Client: The binder covers two helical stretches of a Micromonospora sigma factor and an adjoining loop, a surface of hydrophobic side chains edged with charges.

The target, possibly a single domain, is MDEDERARLAEFVGSRTPALMRVAYLLTGDRNAAEDLFQSALARTIPKWETIRHADPEGYLRVVMYREQISWWRRLHGGSATDAAPR

The starting nanobody is QVQLQESGGGLVQAGGSLRLSCAVSGSALSNSAMDWYRQAPGKQRELVASLSIVGRANYADSVKGRFTITRDNAKNTVYLQMNSLKPEDTAVYYCHAAVIYLSRGGRLEDYWGQGTQVTVSS

The two are predicted to dock like this:
Amino acid sequence: MDEDERARLAEFVGSRTPALMRVAYLLTGDRNAAEDLFQSALARTIPKWETIRHADPEGYLRVVMYREQISWWRRLHGGSATDAAPR
Amino acid sequence: QVQLQESGGGLVQAGGSLRLSCAVSGSALSNSAMDWYRQAPGKQRELVASLSIVGRANYADSVKGRFTITRDNAKNTVYLQMNSLKPEDTAVYYCHAAVIYLSRGGRLEDYWGQGTQVTVSS
Repeated sequence: MDEDERARLAEFVGSRTPALMRVAYLLTGDRNAAEDLFQSALARTIPKWETIRHADPEGYLRVVMYREQISWWRRLHGGSATDAAPR
Repeated sequence: QVQLQESGGGLVQAGGSLRLSCAVSGSALSNSAMDWYRQAPGKQRELVASLSIVGRANYADSVKGRFTITRDNAKNTVYLQMNSLKPEDTAVYYCHAAVIYLSRGGRLEDYWGQGTQVTVSS
């Protein structure tokens, strides 16, 4: 990733973190877990940044966070008030 | 079209119990974070209980140990069990849903019910 792309990523993260952290918290129900989920999703985004920045990077991150936290767990059973997320 | 309908409010003596229900239509509960808010006259609306999409519950300090939020995915309904009610719990209680739409790029949409009155008499 060249310097220009790194600067664009940093600008995106700086401006969209509040909205993305809200999504992470709605998924996890815990501030620390939400921070971990968001950071994990960002790490998966970095190698694809040059491709996704021309489309919808915020949408990509929302979907990554949802799939990482929710899709696997919900396919296994209809969740209840159990803490299954940390796996 | 997502719609939320609260029920179960009413008049109850201090120390009593009520169970509020929030029936959700137009979306599955499995895609939603669900909350209960309340608003007493002249006060700001406050979060009472929340249930994350994975089912982790959180409560306002004023209701911890007395209130329990649960959901029944088969009935597409969220509940707020309220025990040991106090006059300070008197308010309109609102159900709120935050729904994530994967087909819309993970867009988050907020929906509110119309509210149900809870009145706790001494």

Consultant: All structures and binding outcomes here are computed, not measured. Numbering runs sequentially along each chain, without an antibody scheme.

Client: In the binder's CDR2, Ile53 contacts target Leu26, Leu27 and Ile70, while Arg56 lies against Gly29 and salt-bridges Asp30. Is Ile53→Leu/Arg56→Ala expected to keep, gain or lose binding?

Consultant: Likely to lose binding, with no reliable pose. Alanine cannot make the salt bridge, but either change could be responsible.

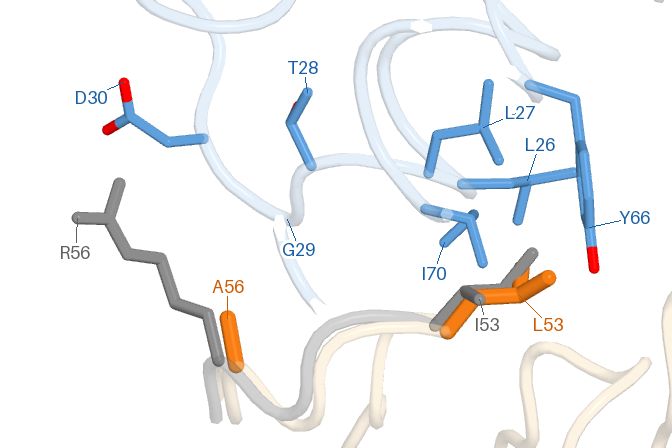
Ile53→Leu/Arg56→Ala near target Leu26, Leu27 and Asp30, with old side chains gray, new ones orange and target residues blue. The close-ups each come from a single predicted structure, whose polar contacts are dashed; some don't hold up in repeat predictions, and the text doesn't count them.

Client: Binder Leu29, in CDR1, makes no consistent target contact. Does Leu29→Pro strengthen the predicted hold?

Consultant: No, predicted binding weakens and the pose becomes uncertain. Contacts don't explain it; proline may distort the loop.

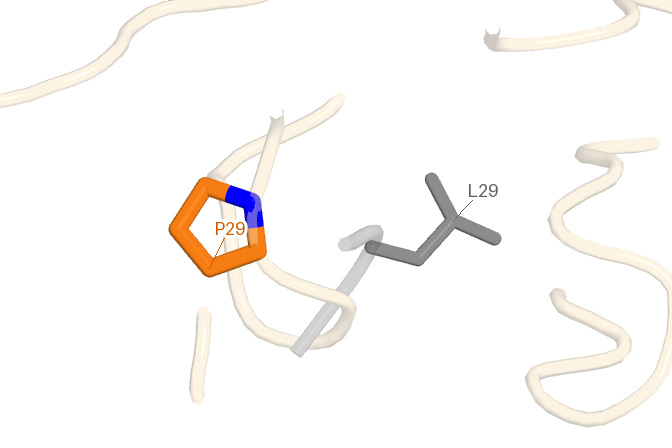
Leu29→Pro laid onto the earlier pose, with no target residue close enough to draw.

Client: Binder Ala33, also in CDR1, rests on target Leu26. Is Ala33→Val modelled to bind more tightly than the incumbent, our best design so far?

Consultant: No; predicted binding is far weaker, without a dependable pose. There may be room for little more than a methyl group.

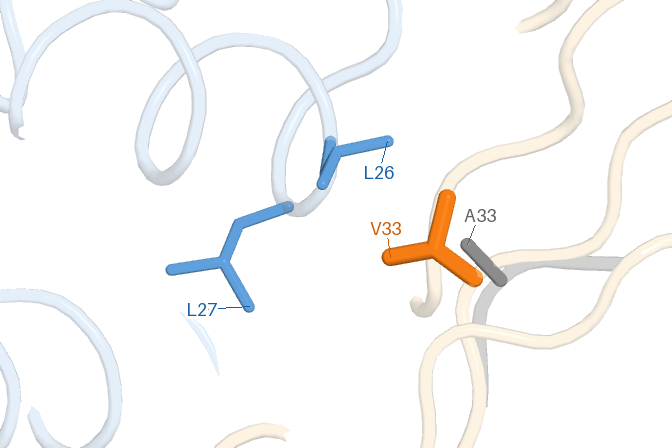
Ala33→Val beside target Leu26 and Leu27.

Client: In CDR3, binder Gly105 hydrogen-bonds through its backbone to target Arg62. I need something at least as good as the incumbent. Does Gly105→Arg clear that bar?

Consultant: Yes, it is predicted to surpass it, and becomes the incumbent. Arginine keeps the backbone bond, contacts target Asp56 and Gly59, and salt-bridges that aspartate. Binder Leu108 also gains contact with target Val23. The added charge pair probably helps anchor CDR3.

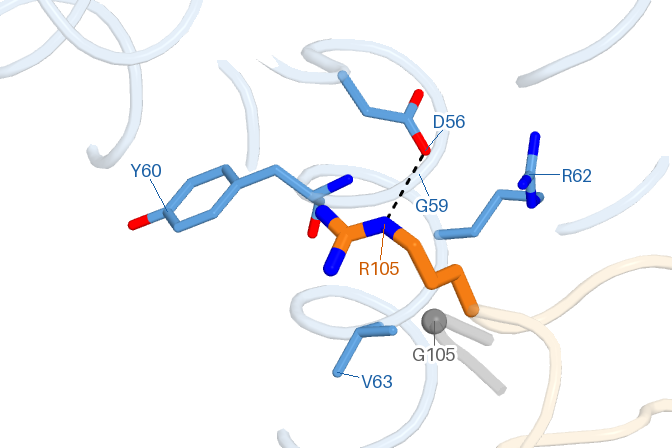
Gly105→Arg with target Asp56, Gly59 and Arg62.

Client: Binder Arg56 still meets target Gly29 and Asp30. Would you label Arg56→Ser a gain, a loss or neutral?

Consultant: A predicted loss. Serine only grazes target Thr28 and Gly29, and binder Arg105 loses contact with target Gly59. The missing salt bridge is the likely cause.

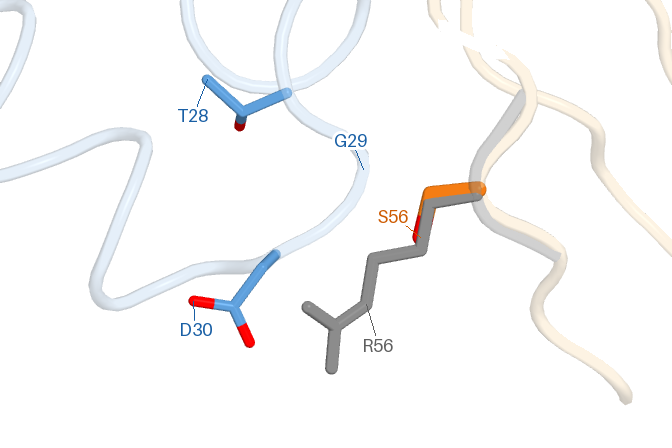
Arg56→Ser near target Thr28, Gly29 and Asp30.

Client: In CDR3, binder Ile100 touches target Leu27 and Tyr66, and binder Leu108 touches Arg22, Val23 and Leu26. What's the likely effect of Ile100→Ala/Leu108→Tyr?

Consultant: Likely a large loss in binding, with no trustworthy pose. Alanine may leave a gap and tyrosine may crowd the helix; this design cannot separate them.

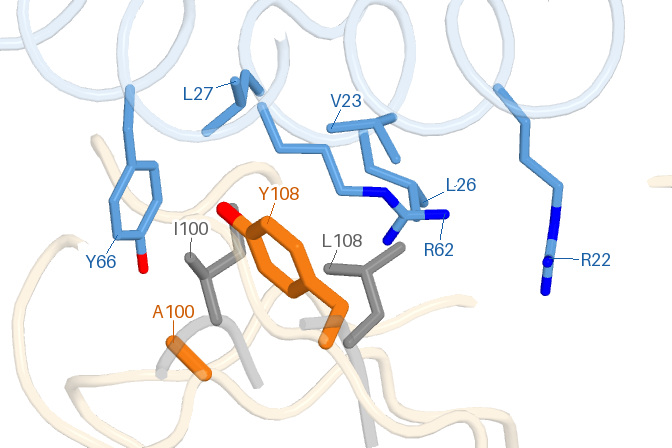
Ile100→Ala/Leu108→Tyr among target Arg22, Leu26, Leu27 and Tyr66.

Client: Binder Val54, in CDR2, sits against target Thr28 and Trp73. Should Val54→Leu keep, gain or lose binding?

Consultant: Likely to lose it. Leucine reaches target Gln69, Ile70 and Trp73 but leaves Thr28, while binder Arg105 gains a hydrogen bond to target Asp56's backbone. Branching close to the backbone, as in valine, may fit better.

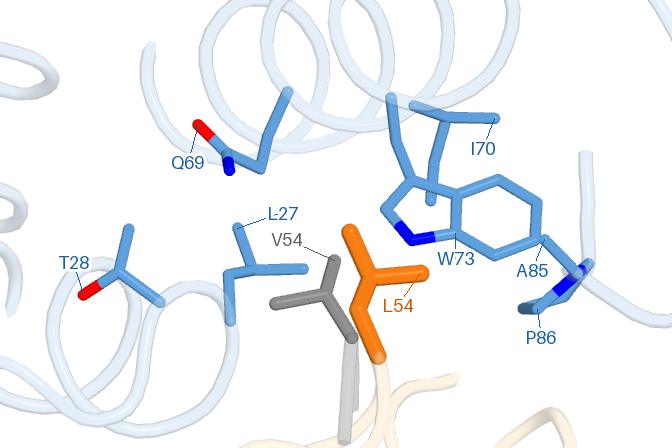
Val54→Leu with target Thr28, Gln69, Ile70 and Trp73.

Client: Back at binder Ala33, on target Leu26, does Ala33→Trp strengthen the modelled hold?

Consultant: No, predicted binding gets far weaker, and no convincing pose emerges. Together with valine, this suggests a space too tight for larger side chains.

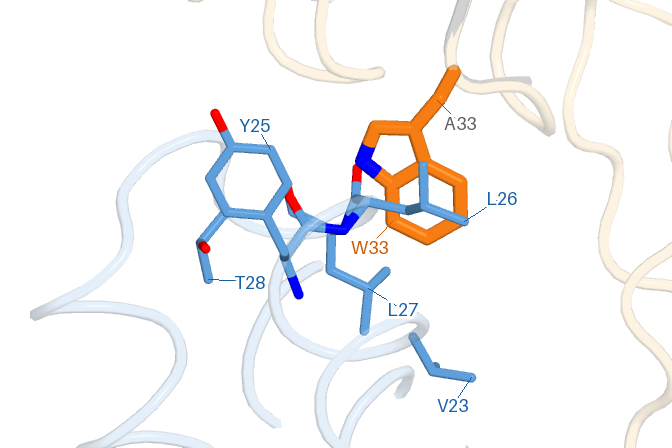
Ala33→Trp laid onto the earlier pose, near target Tyr25, Leu26 and Leu27.

Client: In the incumbent, binder Asn31 just brushes target Tyr66, and binder Ser52 skims the stretch from Tyr25 to Gly29. Is Asn31→Asp/Ser52→Thr expected to bind more tightly?

Consultant: No; expected binding is much weaker and the placement unreliable. Either the new charge or threonine's extra methyl could be at fault.

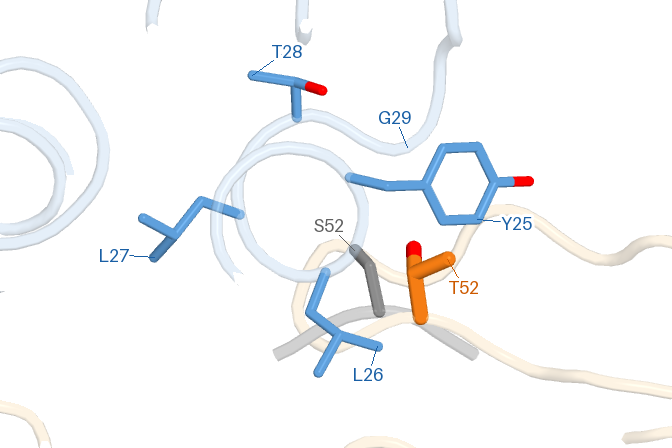
Ser52→Thr beside target Tyr25 through Gly29.

Client: Binder Ile53 contacts target Leu26 and Leu27, with a backbone-to-backbone hydrogen bond to Leu26. Does Ile53→Val at least match the incumbent?

Consultant: Yes, it surpasses it in the prediction and is carried forward alongside Arg105. Valine keeps the backbone bond and Leu27 contact but gives up packing against Leu26, while binder Val54 gains target Gln69. The smaller side chain may let CDR2 settle better.

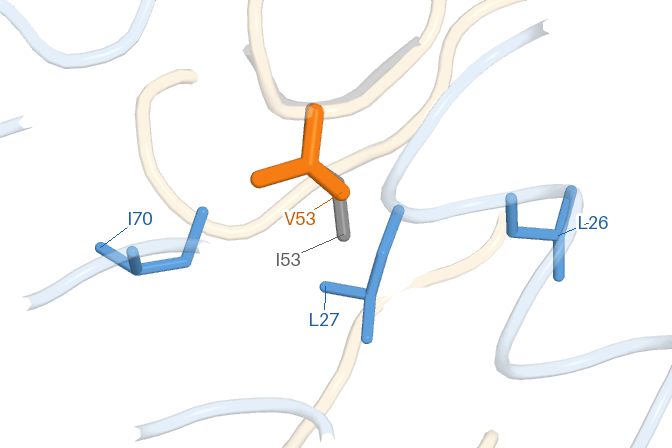
Ile53→Val with target Leu26, Leu27 and Ile70.

Client: Binder Arg107, in CDR3, has only glancing contact with target Arg62. Is Arg107→Tyr a gain, a loss or neutral?

Consultant: A large predicted loss, although it removes a positive charge near another. Tyrosine touches Arg62 just as lightly, so the contacts offer no explanation.

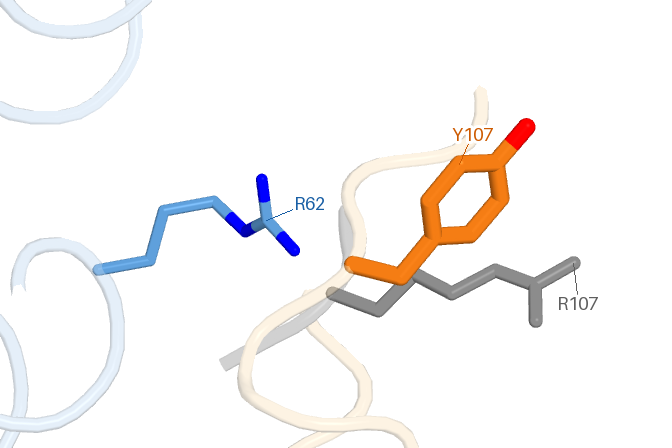
Arg107→Tyr near target Arg62.

Client: Binder Leu108 lies against target Arg22, Val23 and Leu26. What's the likely effect of Leu108→Tyr alone?

Consultant: Likely a large loss, with no reliable pose. The ring is probably too bulky here. It could account for the earlier paired result, leaving Ile100→Ala's own effect unknown.

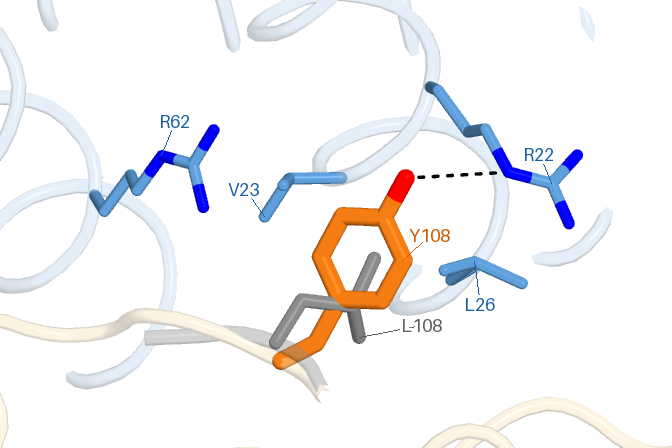
Leu108→Tyr with target Arg22, Val23 and Leu26.

Client: Binder Val54 now bonds backbone to backbone with target Leu27 and touches Thr28, Gln69 and Trp73. Binder Leu108 keeps the contacts just described. Is Val54→Met/Leu108→Met expected to keep, gain or lose binding?

Consultant: Likely to lose a great deal, with the pose in doubt. Flexible, unbranched methionine may fit poorly at either site or both.

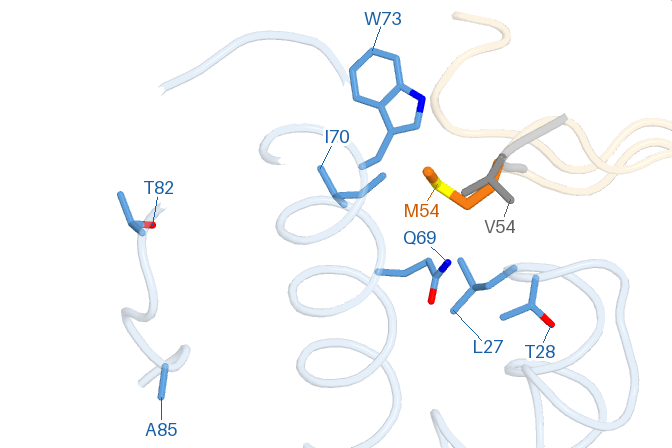
Val54→Met near target Thr28, Gln69 and Trp73.

Client: With Val53 in place, binder Arg56 still contacts target Gly29 and salt-bridges Asp30. Does Arg56→Ser strengthen this incumbent's predicted hold?

Consultant: No, predicted binding gets far weaker. Serine retains only the Gly29 contact. Losses in both backgrounds point to the salt bridge's importance.

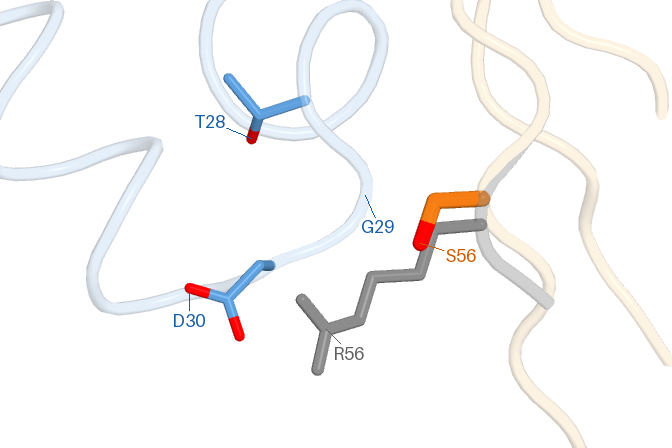
Arg56→Ser beside target Thr28, Gly29 and Asp30.

Client: Binder Ser52 now rests on target Thr28, and binder Leu102, in CDR3, on Val63 and Tyr66. Is Ser52→Tyr/Leu102→Val modelled to bind more tightly?

Consultant: No; modelled binding is far weaker, without a credible pose. Both designs enlarging Ser52 fare badly, which hints at crowding, but each carries another change. Here valine may also be too short.

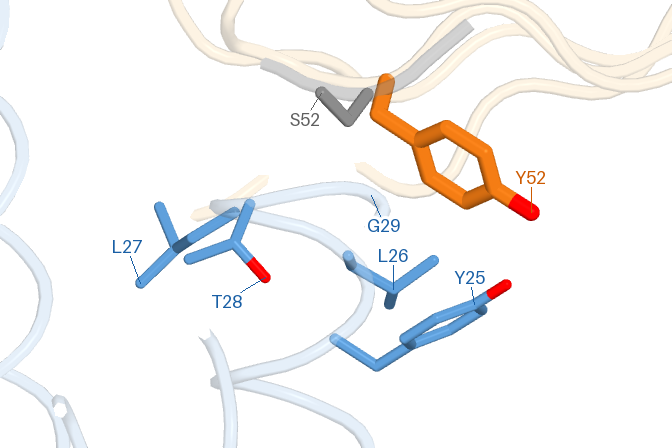
Ser52→Tyr against target Tyr25 through Gly29.

Client: Binder Gly55, in CDR2, has no lasting target contact. Is Gly55→Leu at least as good as the incumbent?

Consultant: Yes, it roughly matches it in the prediction, but is not carried forward. Leucine reaches target Trp73, a contact that seems to bring little net benefit.

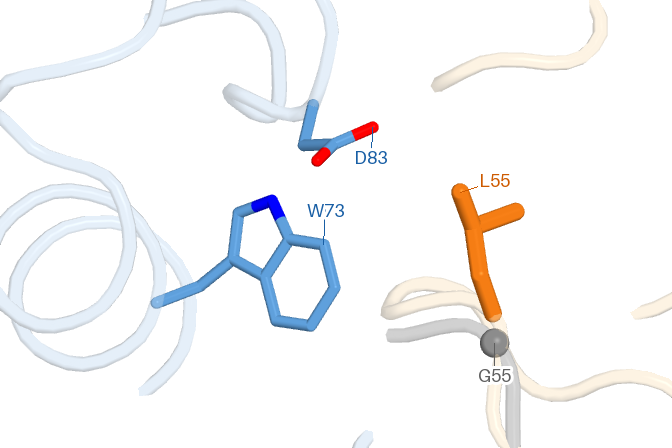
Gly55→Leu near target Trp73 and Asp83.

Client: Binder Ile100 spans target Leu27 and Tyr66. Is Ile100→Val a gain, a loss or neutral?

Consultant: A predicted loss. Valine keeps Tyr66 but no longer reaches Leu27. Binder Leu108 also loses target Arg22, though binder Leu102 picks up target Ala85. Isoleucine's extra carbon probably helps bridge the two helices.

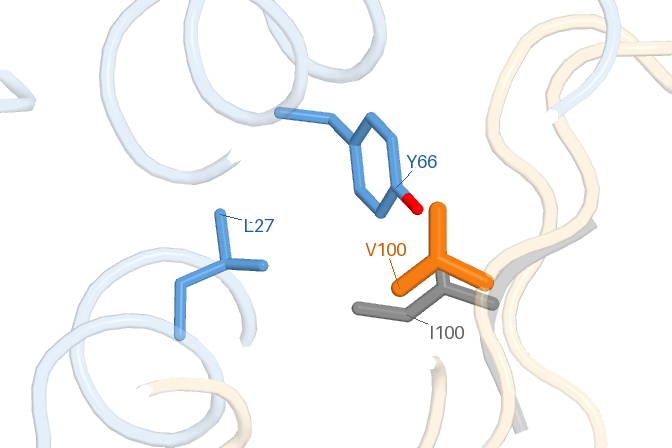
Ile100→Val with target Leu27 and Tyr66.

Client: Binder Val54 bonds to target Leu27's backbone and touches Thr28, Gln69 and Trp73; binder Leu108 touches Arg22, Val23 and Leu26. What's the likely effect of Val54→Ile/Leu108→Val?

Consultant: Likely a gain in binding, making this the incumbent. Ile54 keeps those contacts and adds a hydrogen bond from its backbone to target Trp73. Val108 retains only Leu26, and binder Ser52 gains a hydrogen bond to target Leu27's backbone. Isoleucine may help by adding bulk while keeping valine's branching, but neither change can be credited alone.

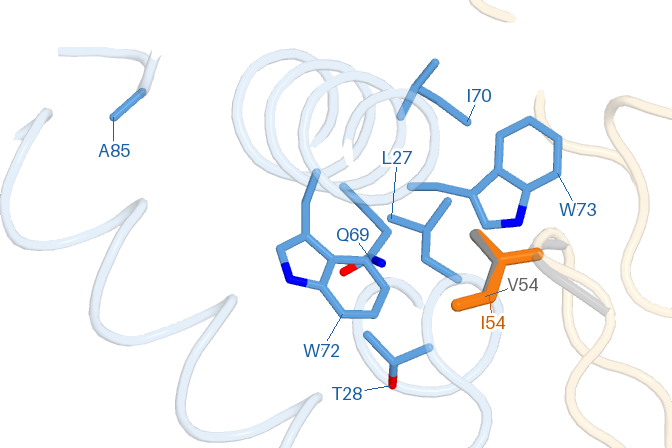
Val54→Ile with target Leu27, Thr28, Gln69 and Trp73.

Client: Which design is best overall?

Consultant: That one, carrying Ile53→Val/Val54→Ile/Gly105→Arg/Leu108→Val. It is predicted to bind far better than the start, with a confidently modelled interface.

Its sequence is QVQLQESGGGLVQAGGSLRLSCAVSGSALSNSAMDWYRQAPGKQRELVASLSVIGRANYADSVKGRFTITRDNAKNTVYLQMNSLKPEDTAVYYCHAAVIYLSRRGRVEDYWGQGTQVTVSS

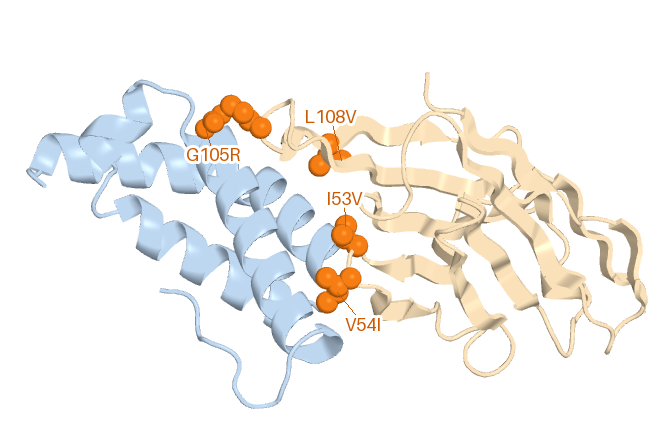
The final complex, with the target pale blue, the binder pale orange and side chains differing from the start as orange spheres.

Client: So what does this target want from a binder?

Consultant: The predictions favor closely fitted aliphatic side chains around target Leu26, Leu27 and Tyr66. On the binder, that means small Ala33, Val53, and Ile100 reaching both helices, supported by Ala98 and Leu102, with Ile54 and Val108 favored as a pair. The backbones of binder residues 53 and 54 hydrogen-bond to target Leu26 and Leu27, with little Ser52 alongside.

Around that core, they favor complementary charges: binder Arg56 with target Asp30, and binder Arg105 with target Asp56. Binder Asp110 also pairs with target Arg22, though no design tests it.

On the binder, they argue against enlarging Ala33, shortening Arg56 or Ile100, and placing proline at 29, leucine at 54 or tyrosine at 107 or 108. Extra contact alone, as with Leu55, does not ensure better predicted binding.